The surface this nanobody covered was built from an exposed strand, a neighbouring stretch of helix and several surrounding loops. It was largely nonpolar, with a few polar and charged side chains mixed in, and it belonged to a 3-hydroxylacyl-ACP dehydratase from Pseudomonadota. All the structures and binding effects described here were predicted by computation, and none was measured.

The target sequence: MSATIDHARIAALIPHAGTMCLLDSVLHWDGTGIRCSARNHHDPANPLRGPQGLGMLAGIEYCAQAMAVHGALLAEAVGERLAPGYLAAVRGVRLQGERLDTVPGPLLAEARRLMGQGGLLMYEVTLYDGDERLLLEGRITVAERGGETA

The starting nanobody: QVQLQESGGGLVQAGGSLRVSCAASGRTVSTLNMAWFRQAPGKEREFLAAMGYDGSILYGDSVRGRFTISRDYAKNSVDLQLDGLRPEDTAVYYCAANAMLRIVVLPELYGYWGQGTQVTVSS

A model of the two together, with the target as the first chain:
Amino acid sequence: MSATIDHARIAALIPHAGTMCLLDSVLHWDGTGIRCSARNHHDPANPLRGPQGLGMLAGIEYCAQAMAVHGALLAEAVGERLAPGYLAAVRGVRLQGERLDTVPGPLLAEARRLMGQGGLLMYEVTLYDGDERLLLEGRITVAERGGETA
Amino acid sequence: QVQLQESGGGLVQAGGSLRVSCAASGRTVSTLNMAWFRQAPGKEREFLAAMGYDGSILYGDSVRGRFTISRDYAKNSVDLQLDGLRPEDTAVYYCAANAMLRIVVLPELYGYWGQGTQVTVSS
């Protein structure tokens, strides 16, 4: 399944509103992966900005939201919603540069599912600039809460 | 821009309790994931607890059952109740925040930090 999905649809899939929903479209997705675009890394109102601007490591959240959209799309196909969870691990991180807010053009966030079992989902993630130059790569593990009350 | 200010630290006897508070300014706590970490001398920062923007809660294994996180919208704060304190709980307690979708246990992914508050537990 490979369809362009706009920002309004993304905002309905993940429970993040306004400026907190970072992705502006899904360019492609299937059963194993997703590619999304974003254009708000220059925006002073970007909620991930710290005292020294928007660091390259903020790219982890762009990729994590791409993972969440992918999970929500897969869940929707079986009549379910995105399961709650937390980022349990980020490994193998390599960054190309220090600041994300100085990168020209749009961002491209990719997430590809490596495995999913027992409430743990591992994705290989990459972030590119508009010329498809690598900015960030790594592996992110989400631990799903399975709807259990804590 | 978000600013975080911790308070409530101090000296307490083993077995005692303290409440540490983290007041946020610049944004409402309903738009932030807020977490407590601690750092003892010579150790790495340890995740203690987090309150997601949506009210979800996660505790670190070492403090589950002893520490309780809560959120006060009127004060725009996130508090951590520290019960059953032991000398090994002695540390600087830090509040942190980010705007990520999910709660994060990794200190490197928090963009805003308070200055910390000292908790000292005497034997």

Residues are numbered sequentially along each chain, so the nanobody's numbers follow no antibody scheme. At the start, its CDR3 loop made most of the contacts, lying along the target's strand from Gly85 to Val90 and reaching the helical residues Leu57, Ile60, Glu61 and Gln65. CDR2 met the target's His16, Tyr86 and Arg145, while CDR1 touched Pro47. Each mutant was made from the best design so far, the incumbent, and compared with it. Edits always name nanobody residues.

The first mutant, Leu58Phe in CDR2, ranked worse. Leucine had rested against the target's Tyr86, and phenylalanine kept that contact while also reaching Arg145. Elsewhere, the nanobody's Arg102 lost its contact with the target's Leu87. The larger ring may have nudged CDR3 out of place, and leucine stayed.

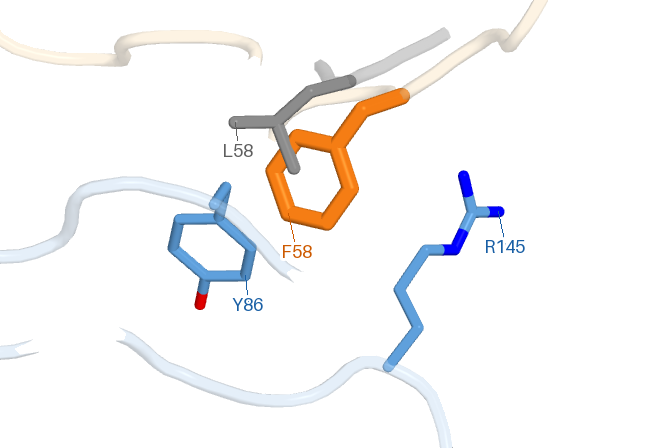
Leu58Phe beside the target's Tyr86 and Arg145, with the old side chain in gray, the new one in orange and target residues in blue. Dashes in these pictures mark polar contacts in a single prediction; the text counts only contacts that most of the models share.

With Leu101Thr in CDR3, computed binding went down. Leucine had nestled against the target's Pro15, His16 and Gln65, with its backbone hydrogen-bonded to His16 and Glu61. Threonine added a side-chain hydrogen bond to Glu61, but gave up Pro15, Gln65 and the backbone bond to His16. The new polar contact apparently could not make up for a less well filled pocket.

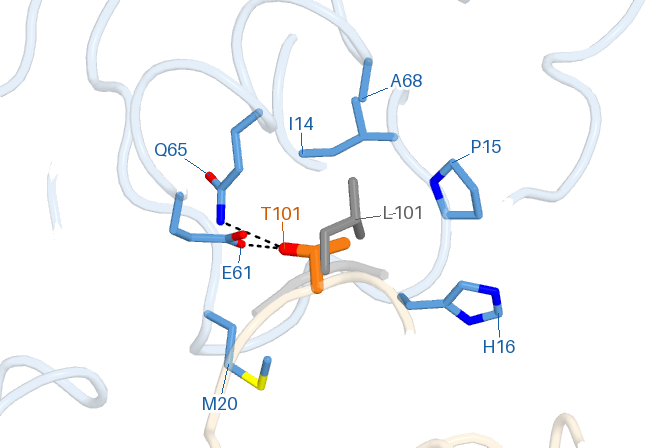
Leu101Thr among the target's Pro15, His16, Glu61 and Gln65.

Leu106Arg, further along CDR3, ranked worse than the incumbent. Leucine had covered Ala89 and Val90 on the target's strand. Arginine replaced that packing with a hydrogen bond to the Val90 backbone, probably a poor trade on a patch whose small nonpolar side chains offer nothing to a charge.

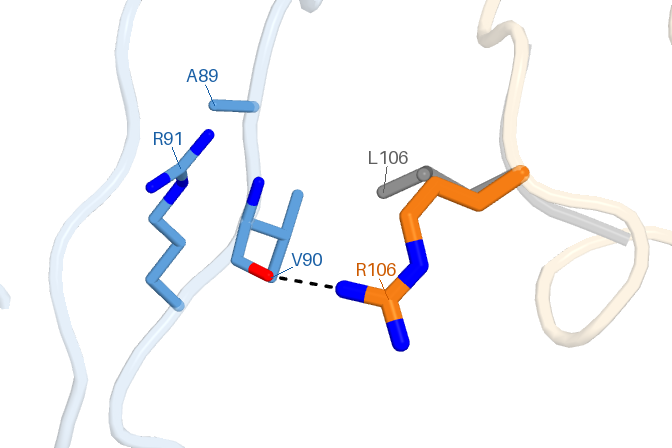
Leu106Arg near the target's Ala89, Val90 and Arg91.

Combining Thr31Tyr in CDR1 with Leu101Arg in CDR3 sent computed binding far down. Thr31 had only grazed the target's Met20, whereas Leu101 had sat snugly among Pro15, His16 and Gln65. The mutant could not be placed reliably on the target, so it had no new contacts to read. A long, charged side chain in the leucine's pocket was a plausible cause, though the tyrosine may have contributed.

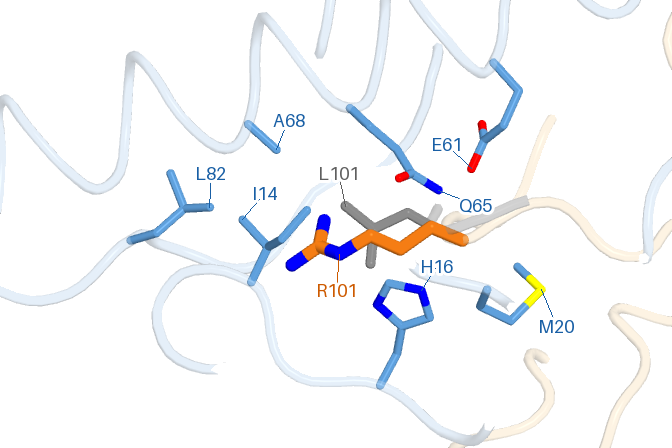
Leu101Arg with the target's His16, Met20, Glu61 and Gln65.

Leu58Asp together with Arg102Pro ranked far worse. Leu58 had leaned on the target's Tyr86, and Arg102 had stretched across Ala68, Gly85, Tyr86, Leu87 and Val142. No dependable binding position emerged for the pair. Aspartate puts a charge where there was nonpolar packing, and proline both removes a long side chain and constrains the backbone, so either could have been responsible.

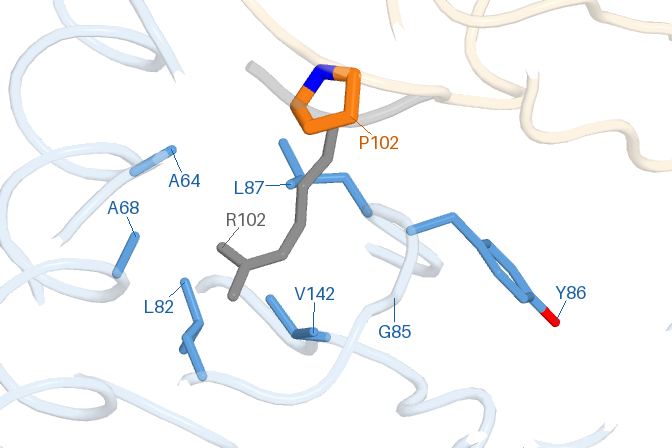
Arg102Pro, laid onto the earlier design's pose, near the target's Ala68, Tyr86, Leu87 and Val142.

Ser56Asp in CDR2 ranked better. Serine had made no lasting contact, but aspartate formed a salt bridge with the target's Arg145, and that pairing of opposite charges was the likeliest source of the gain. Other contacts shifted too. The nanobody's Tyr53 moved its hydrogen bond from the side chain of the target's His16 to its backbone, Leu101 traded His16 for Ala17, Arg102 left Tyr86, and Gln1 reached Pro51. This mutant became the incumbent.

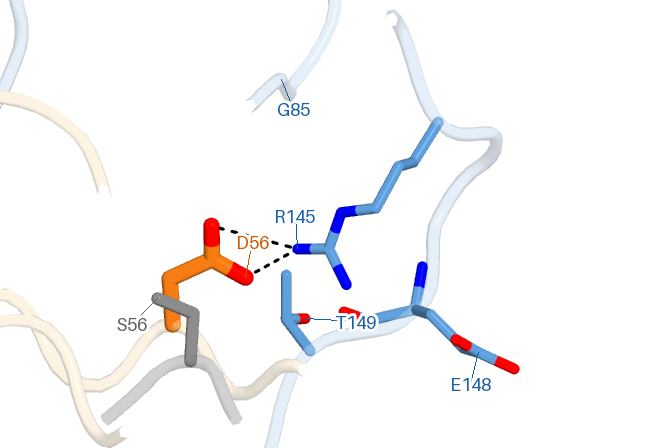
Ser56Asp with the target's Gly85, Arg145, Glu148 and Thr149.

Computed binding fell steeply with Leu109Val in CDR3. Leucine had pressed against the target's helical Leu57, and valine, one carbon shorter, held no consistent contact with the target. The nanobody's Arg102 regained the target's Tyr86, but that did not compensate. Being nonpolar seemed insufficient at this position without the length to reach the helix.

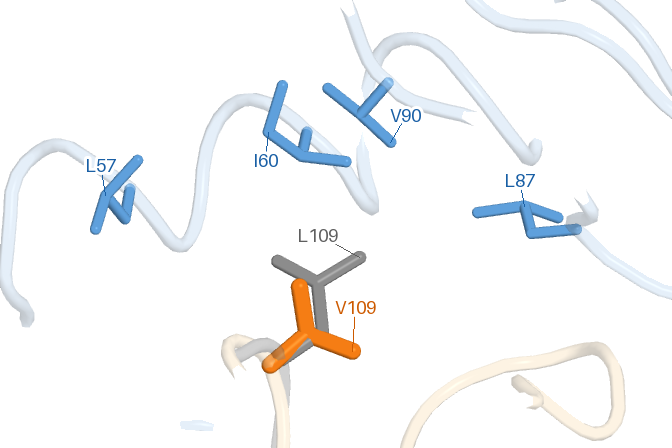
Leu109Val facing the target's Leu57, Ile60, Leu87 and Val90.

A mutant carrying Gly55Glu in CDR2 and Leu106Arg in CDR3 ranked far worse. Neither glycine nor glutamate at position 55 engaged the target steadily. Leu106 had by now been covering the target's Ala88, Ala89 and Val90, whereas arginine merely brushed Ala88, and the nanobody's Val105 lost its backbone hydrogen bond to the target's Leu87. Arginine had already hurt on its own, but in an earlier incumbent, so the glutamate's share of this larger drop remained unclear.

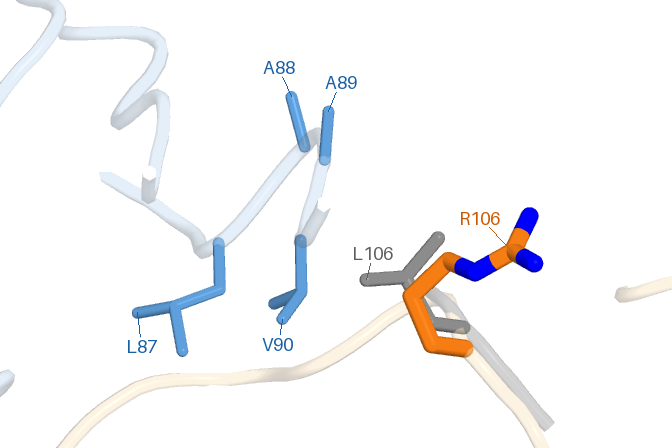
Leu106Arg along the target's Leu87, Ala88, Ala89 and Val90.

Leu106Ile raised computed binding. Isoleucine kept the leucine's contacts with the target's Ala88, Ala89 and Val90 and added Leu87, while the nanobody's Leu109 picked up Ile60 on the target's helix. The two side chains are equally large and both nonpolar, so the benefit probably came from shape. Isoleucine branches closer to the backbone, which may have fitted it more closely to the strand. The edit was carried forward.

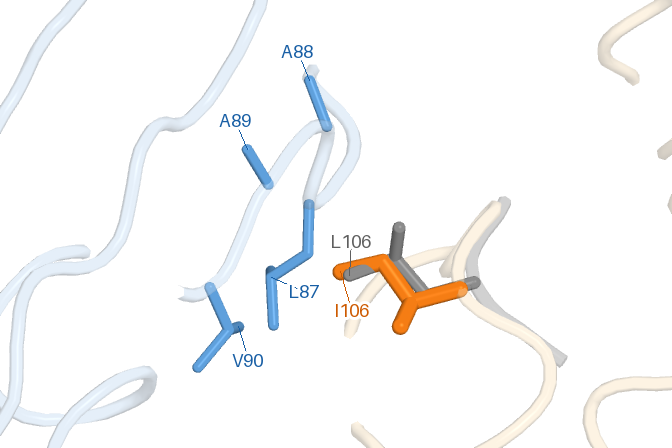
Leu106Ile against the target's strand from Leu87 to Val90.

Tyr53Trp in CDR2, paired with Glu108Tyr in CDR3, ranked better. Tryptophan kept the tyrosine's packing on the target's His16 and Met20, while losing Ala17 and the hydrogen bond to the His16 backbone. At position 108, glutamate had hardly reached the target's Leu57, but tyrosine lay against it and hydrogen-bonded to the Val90 backbone. The nanobody's Leu101 also moved from Ala17 back to His16. Broad aromatic rings plausibly suited both spots, though neither edit was tested alone. Both joined the incumbent.

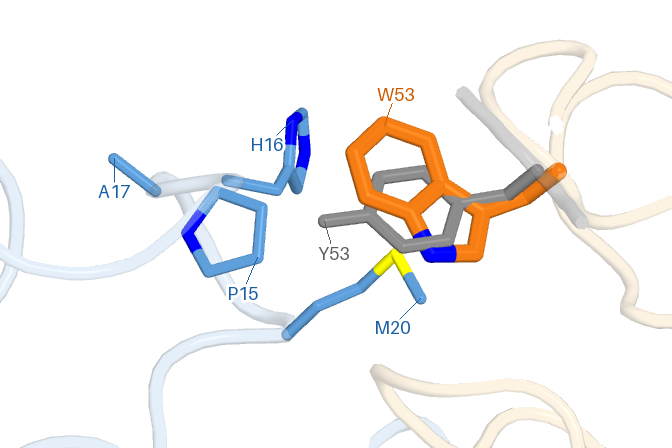
Tyr53Trp beside the target's Pro15, His16, Ala17 and Met20.

Met100Phe in CDR3 brought computed binding far down. Methionine had lain against the target's Glu61, and phenylalanine kept that contact and added Leu48, while the nanobody's Ile106 lost the target's Leu87. These modest changes did not explain so large a drop. One possibility was that a rigid ring fitted poorly in a space to which the slim, flexible methionine could adapt.

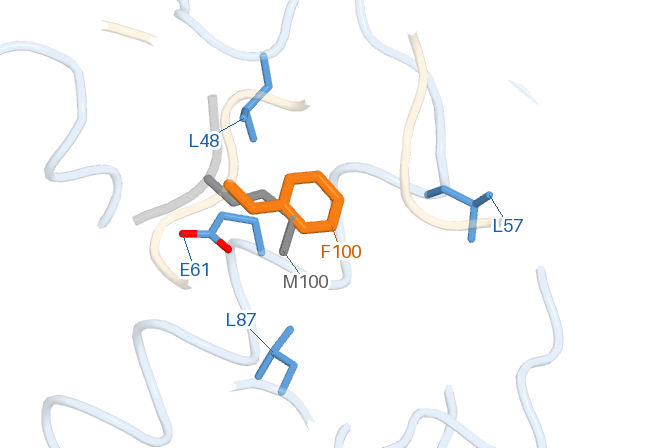
Met100Phe among the target's Leu48, Leu57, Glu61 and Leu87.

Tyr59His in CDR2 ranked about the same, so the incumbent stood. Neither side chain made a sustained contact with the target. The neighbouring Leu58, which touched the target's Arg145 in the incumbent, lost that contact at no evident cost.

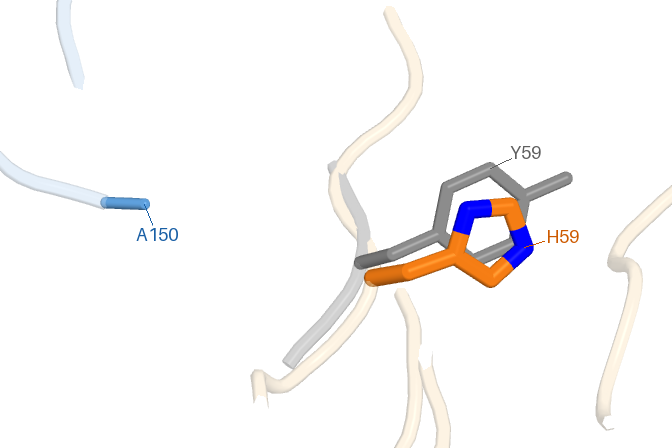
Tyr59His with the target's Ala150.

Computed binding hardly moved with Tyr112Arg in CDR3. Tyrosine had hydrogen-bonded to the backbone of the target's Arg49, while arginine rested on Pro51 in the same loop. Either the two contacts were of similar value or neither mattered much. Tyrosine was retained.

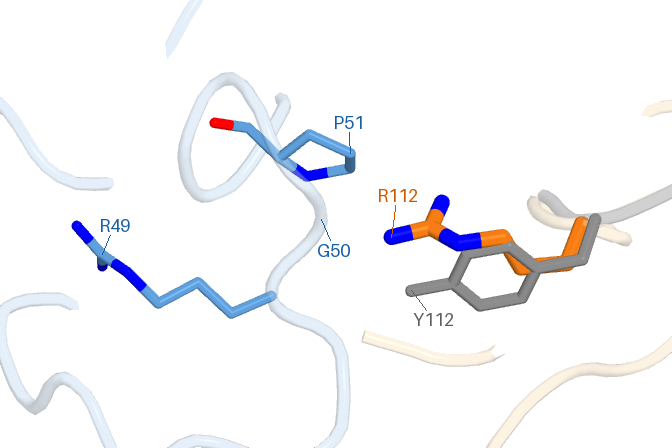
Tyr112Arg by the target's Arg49, Gly50 and Pro51.

Tyr108Arg ranked roughly level with the incumbent and was not adopted. Arginine gave up the tyrosine's packing on the target's Leu57 and its hydrogen bond to Val90, and only skimmed Leu57 and Val93. Meanwhile, the nanobody's Leu101 gained the target's Met20. The tyrosine's contacts therefore looked dispensable, a reason for caution in crediting them with the earlier gain from Tyr53Trp and Glu108Tyr.

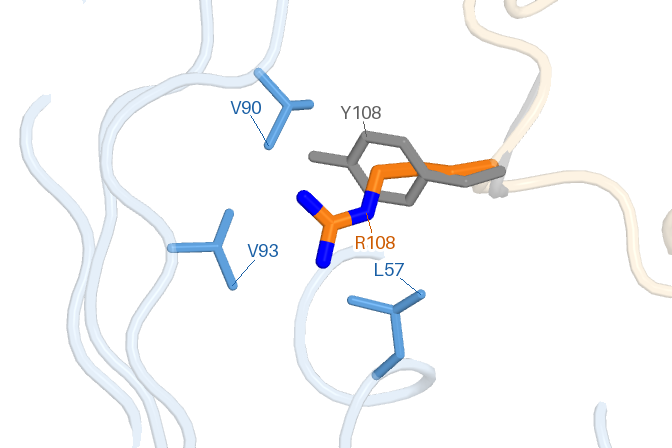
Tyr108Arg near the target's Leu57, Val90 and Val93.

Ile103Leu in CDR3 left computed binding essentially unchanged. Leucine lost the isoleucine's packing on the target's Tyr86 but preserved the backbone-to-backbone hydrogen bond with Leu87, and the nanobody's Leu58 again slipped off Arg145. Position 103 may have contributed mainly through its backbone, which either side chain could support. Isoleucine stayed.

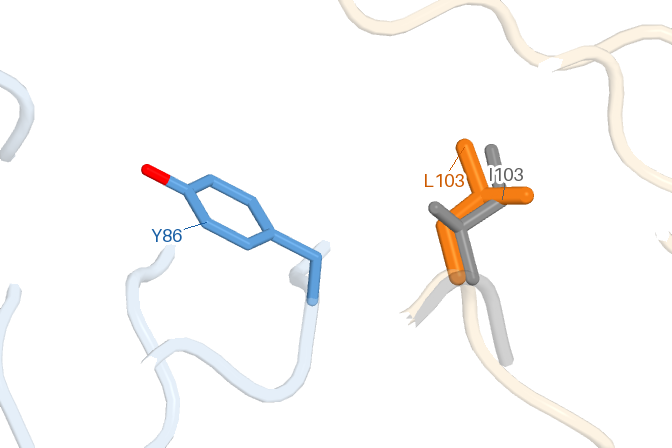
Ile103Leu next to the target's Tyr86.

The CDR3 double mutant Met100Asn with Arg102Asn ranked far worse. In the incumbent, Met100 lay against the target's Glu61, and Arg102 touched Leu87 and hydrogen-bonded to the Ala83 backbone. With both long side chains replaced by short polar ones, the prediction gave no trustworthy arrangement of the complex. Lost reach and packing in the middle of the loop was a reasonable explanation, but the blame could not be divided between the edits.

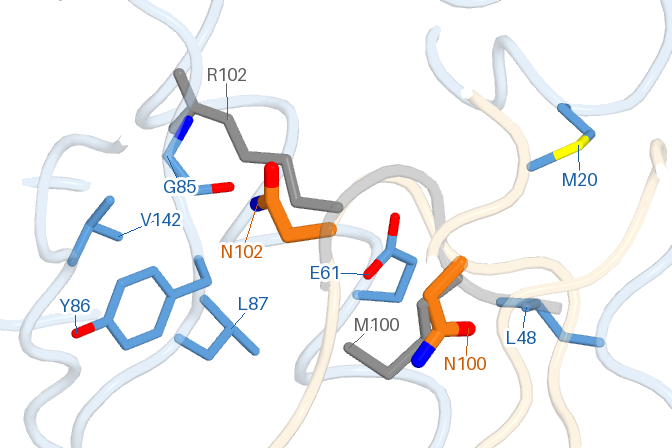
Met100Asn and Arg102Asn with the target's Leu48, Glu61, Tyr86 and Leu87.

With Leu109Ala, computed binding dropped sharply. Leucine had spanned the target's Leu57 and Ile60, and alanine's methyl group kept hold of neither. The nanobody's Leu58 also lost the target's Arg145, although that had happened in neutral mutants too. As with valine, the likely problem was a side chain too short to reach the helix.

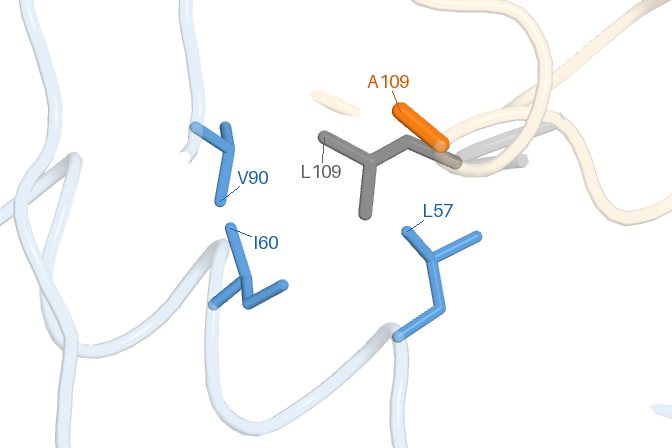
Leu109Ala opposite the target's Leu57, Ile60 and Val90.

Leu58Asn ranked worse. Asparagine still touched the target's Tyr86 but no longer Arg145. The nanobody's Ile57 lost its backbone hydrogen bond to Arg145, and Tyr112 lost its bond to the target's Arg49. Since both a polar amide and a larger ring had fared worse here, leucine's combination of moderate size and nonpolar surface seemed to suit the spot.

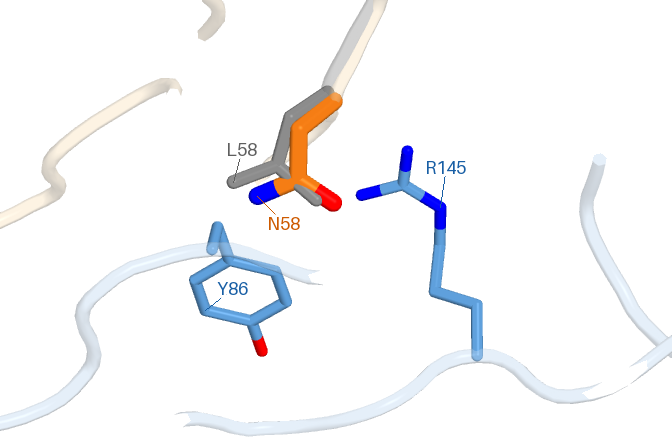
Leu58Asn beside the target's Tyr86 and Arg145.

The best design overall was the incumbent carrying Tyr53Trp, Ser56Asp, Leu106Ile and Glu108Tyr. It ranked far better than the starting nanobody, and its interface was predicted with confidence.

The final sequence: QVQLQESGGGLVQAGGSLRVSCAASGRTVSTLNMAWFRQAPGKEREFLAAMGWDGDILYGDSVRGRFTISRDYAKNSVDLQLDGLRPEDTAVYYCAANAMLRIVVIPYLYGYWGQGTQVTVSS

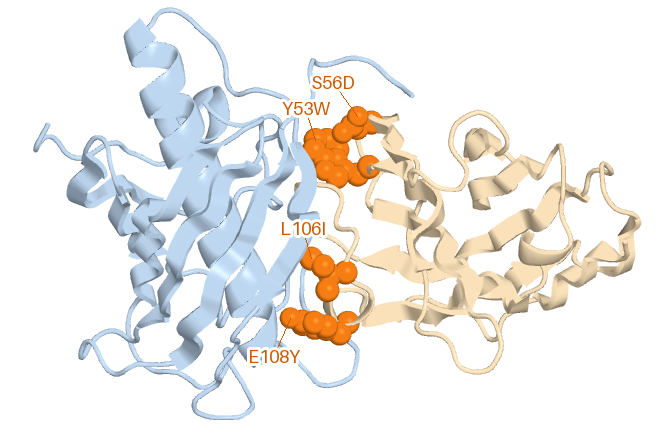
The whole final complex, with the target in pale blue, the nanobody in pale orange and the side chains that differ from the start as orange spheres.

Taken together, the predictions favored a binder whose CDR3 paired its backbone with the target's Leu87, through positions 103 and 105, and set well-fitted nonpolar side chains on either side. They favored leucine at 101 among the target's Ile14, Pro15, His16 and Gln65, isoleucine at 106 over the strand from Leu87 to Val90, and a full-length leucine at 109 against Leu57 and Ile60. Methionine at 100, against Glu61, was preferred to phenylalanine. Arginine at 102 looked worth keeping, although it was only ever changed alongside another residue.

In CDR2, the predictions favored aspartate at 56 opposite the target's Arg145 and leucine at 58 on Tyr86. Tryptophan at 53 and tyrosine at 108 were supported only as a pair, and positions 59, 103, 108 and 112 each tolerated the single substitution tried in the best design. The changes to avoid were shortening 109, putting polar or charged side chains in place of the nonpolar ones at 58, 101 and 106, and placing a bulky ring at 58 or 100. At 101 and 106, a new hydrogen bond did not repay the packing that was lost.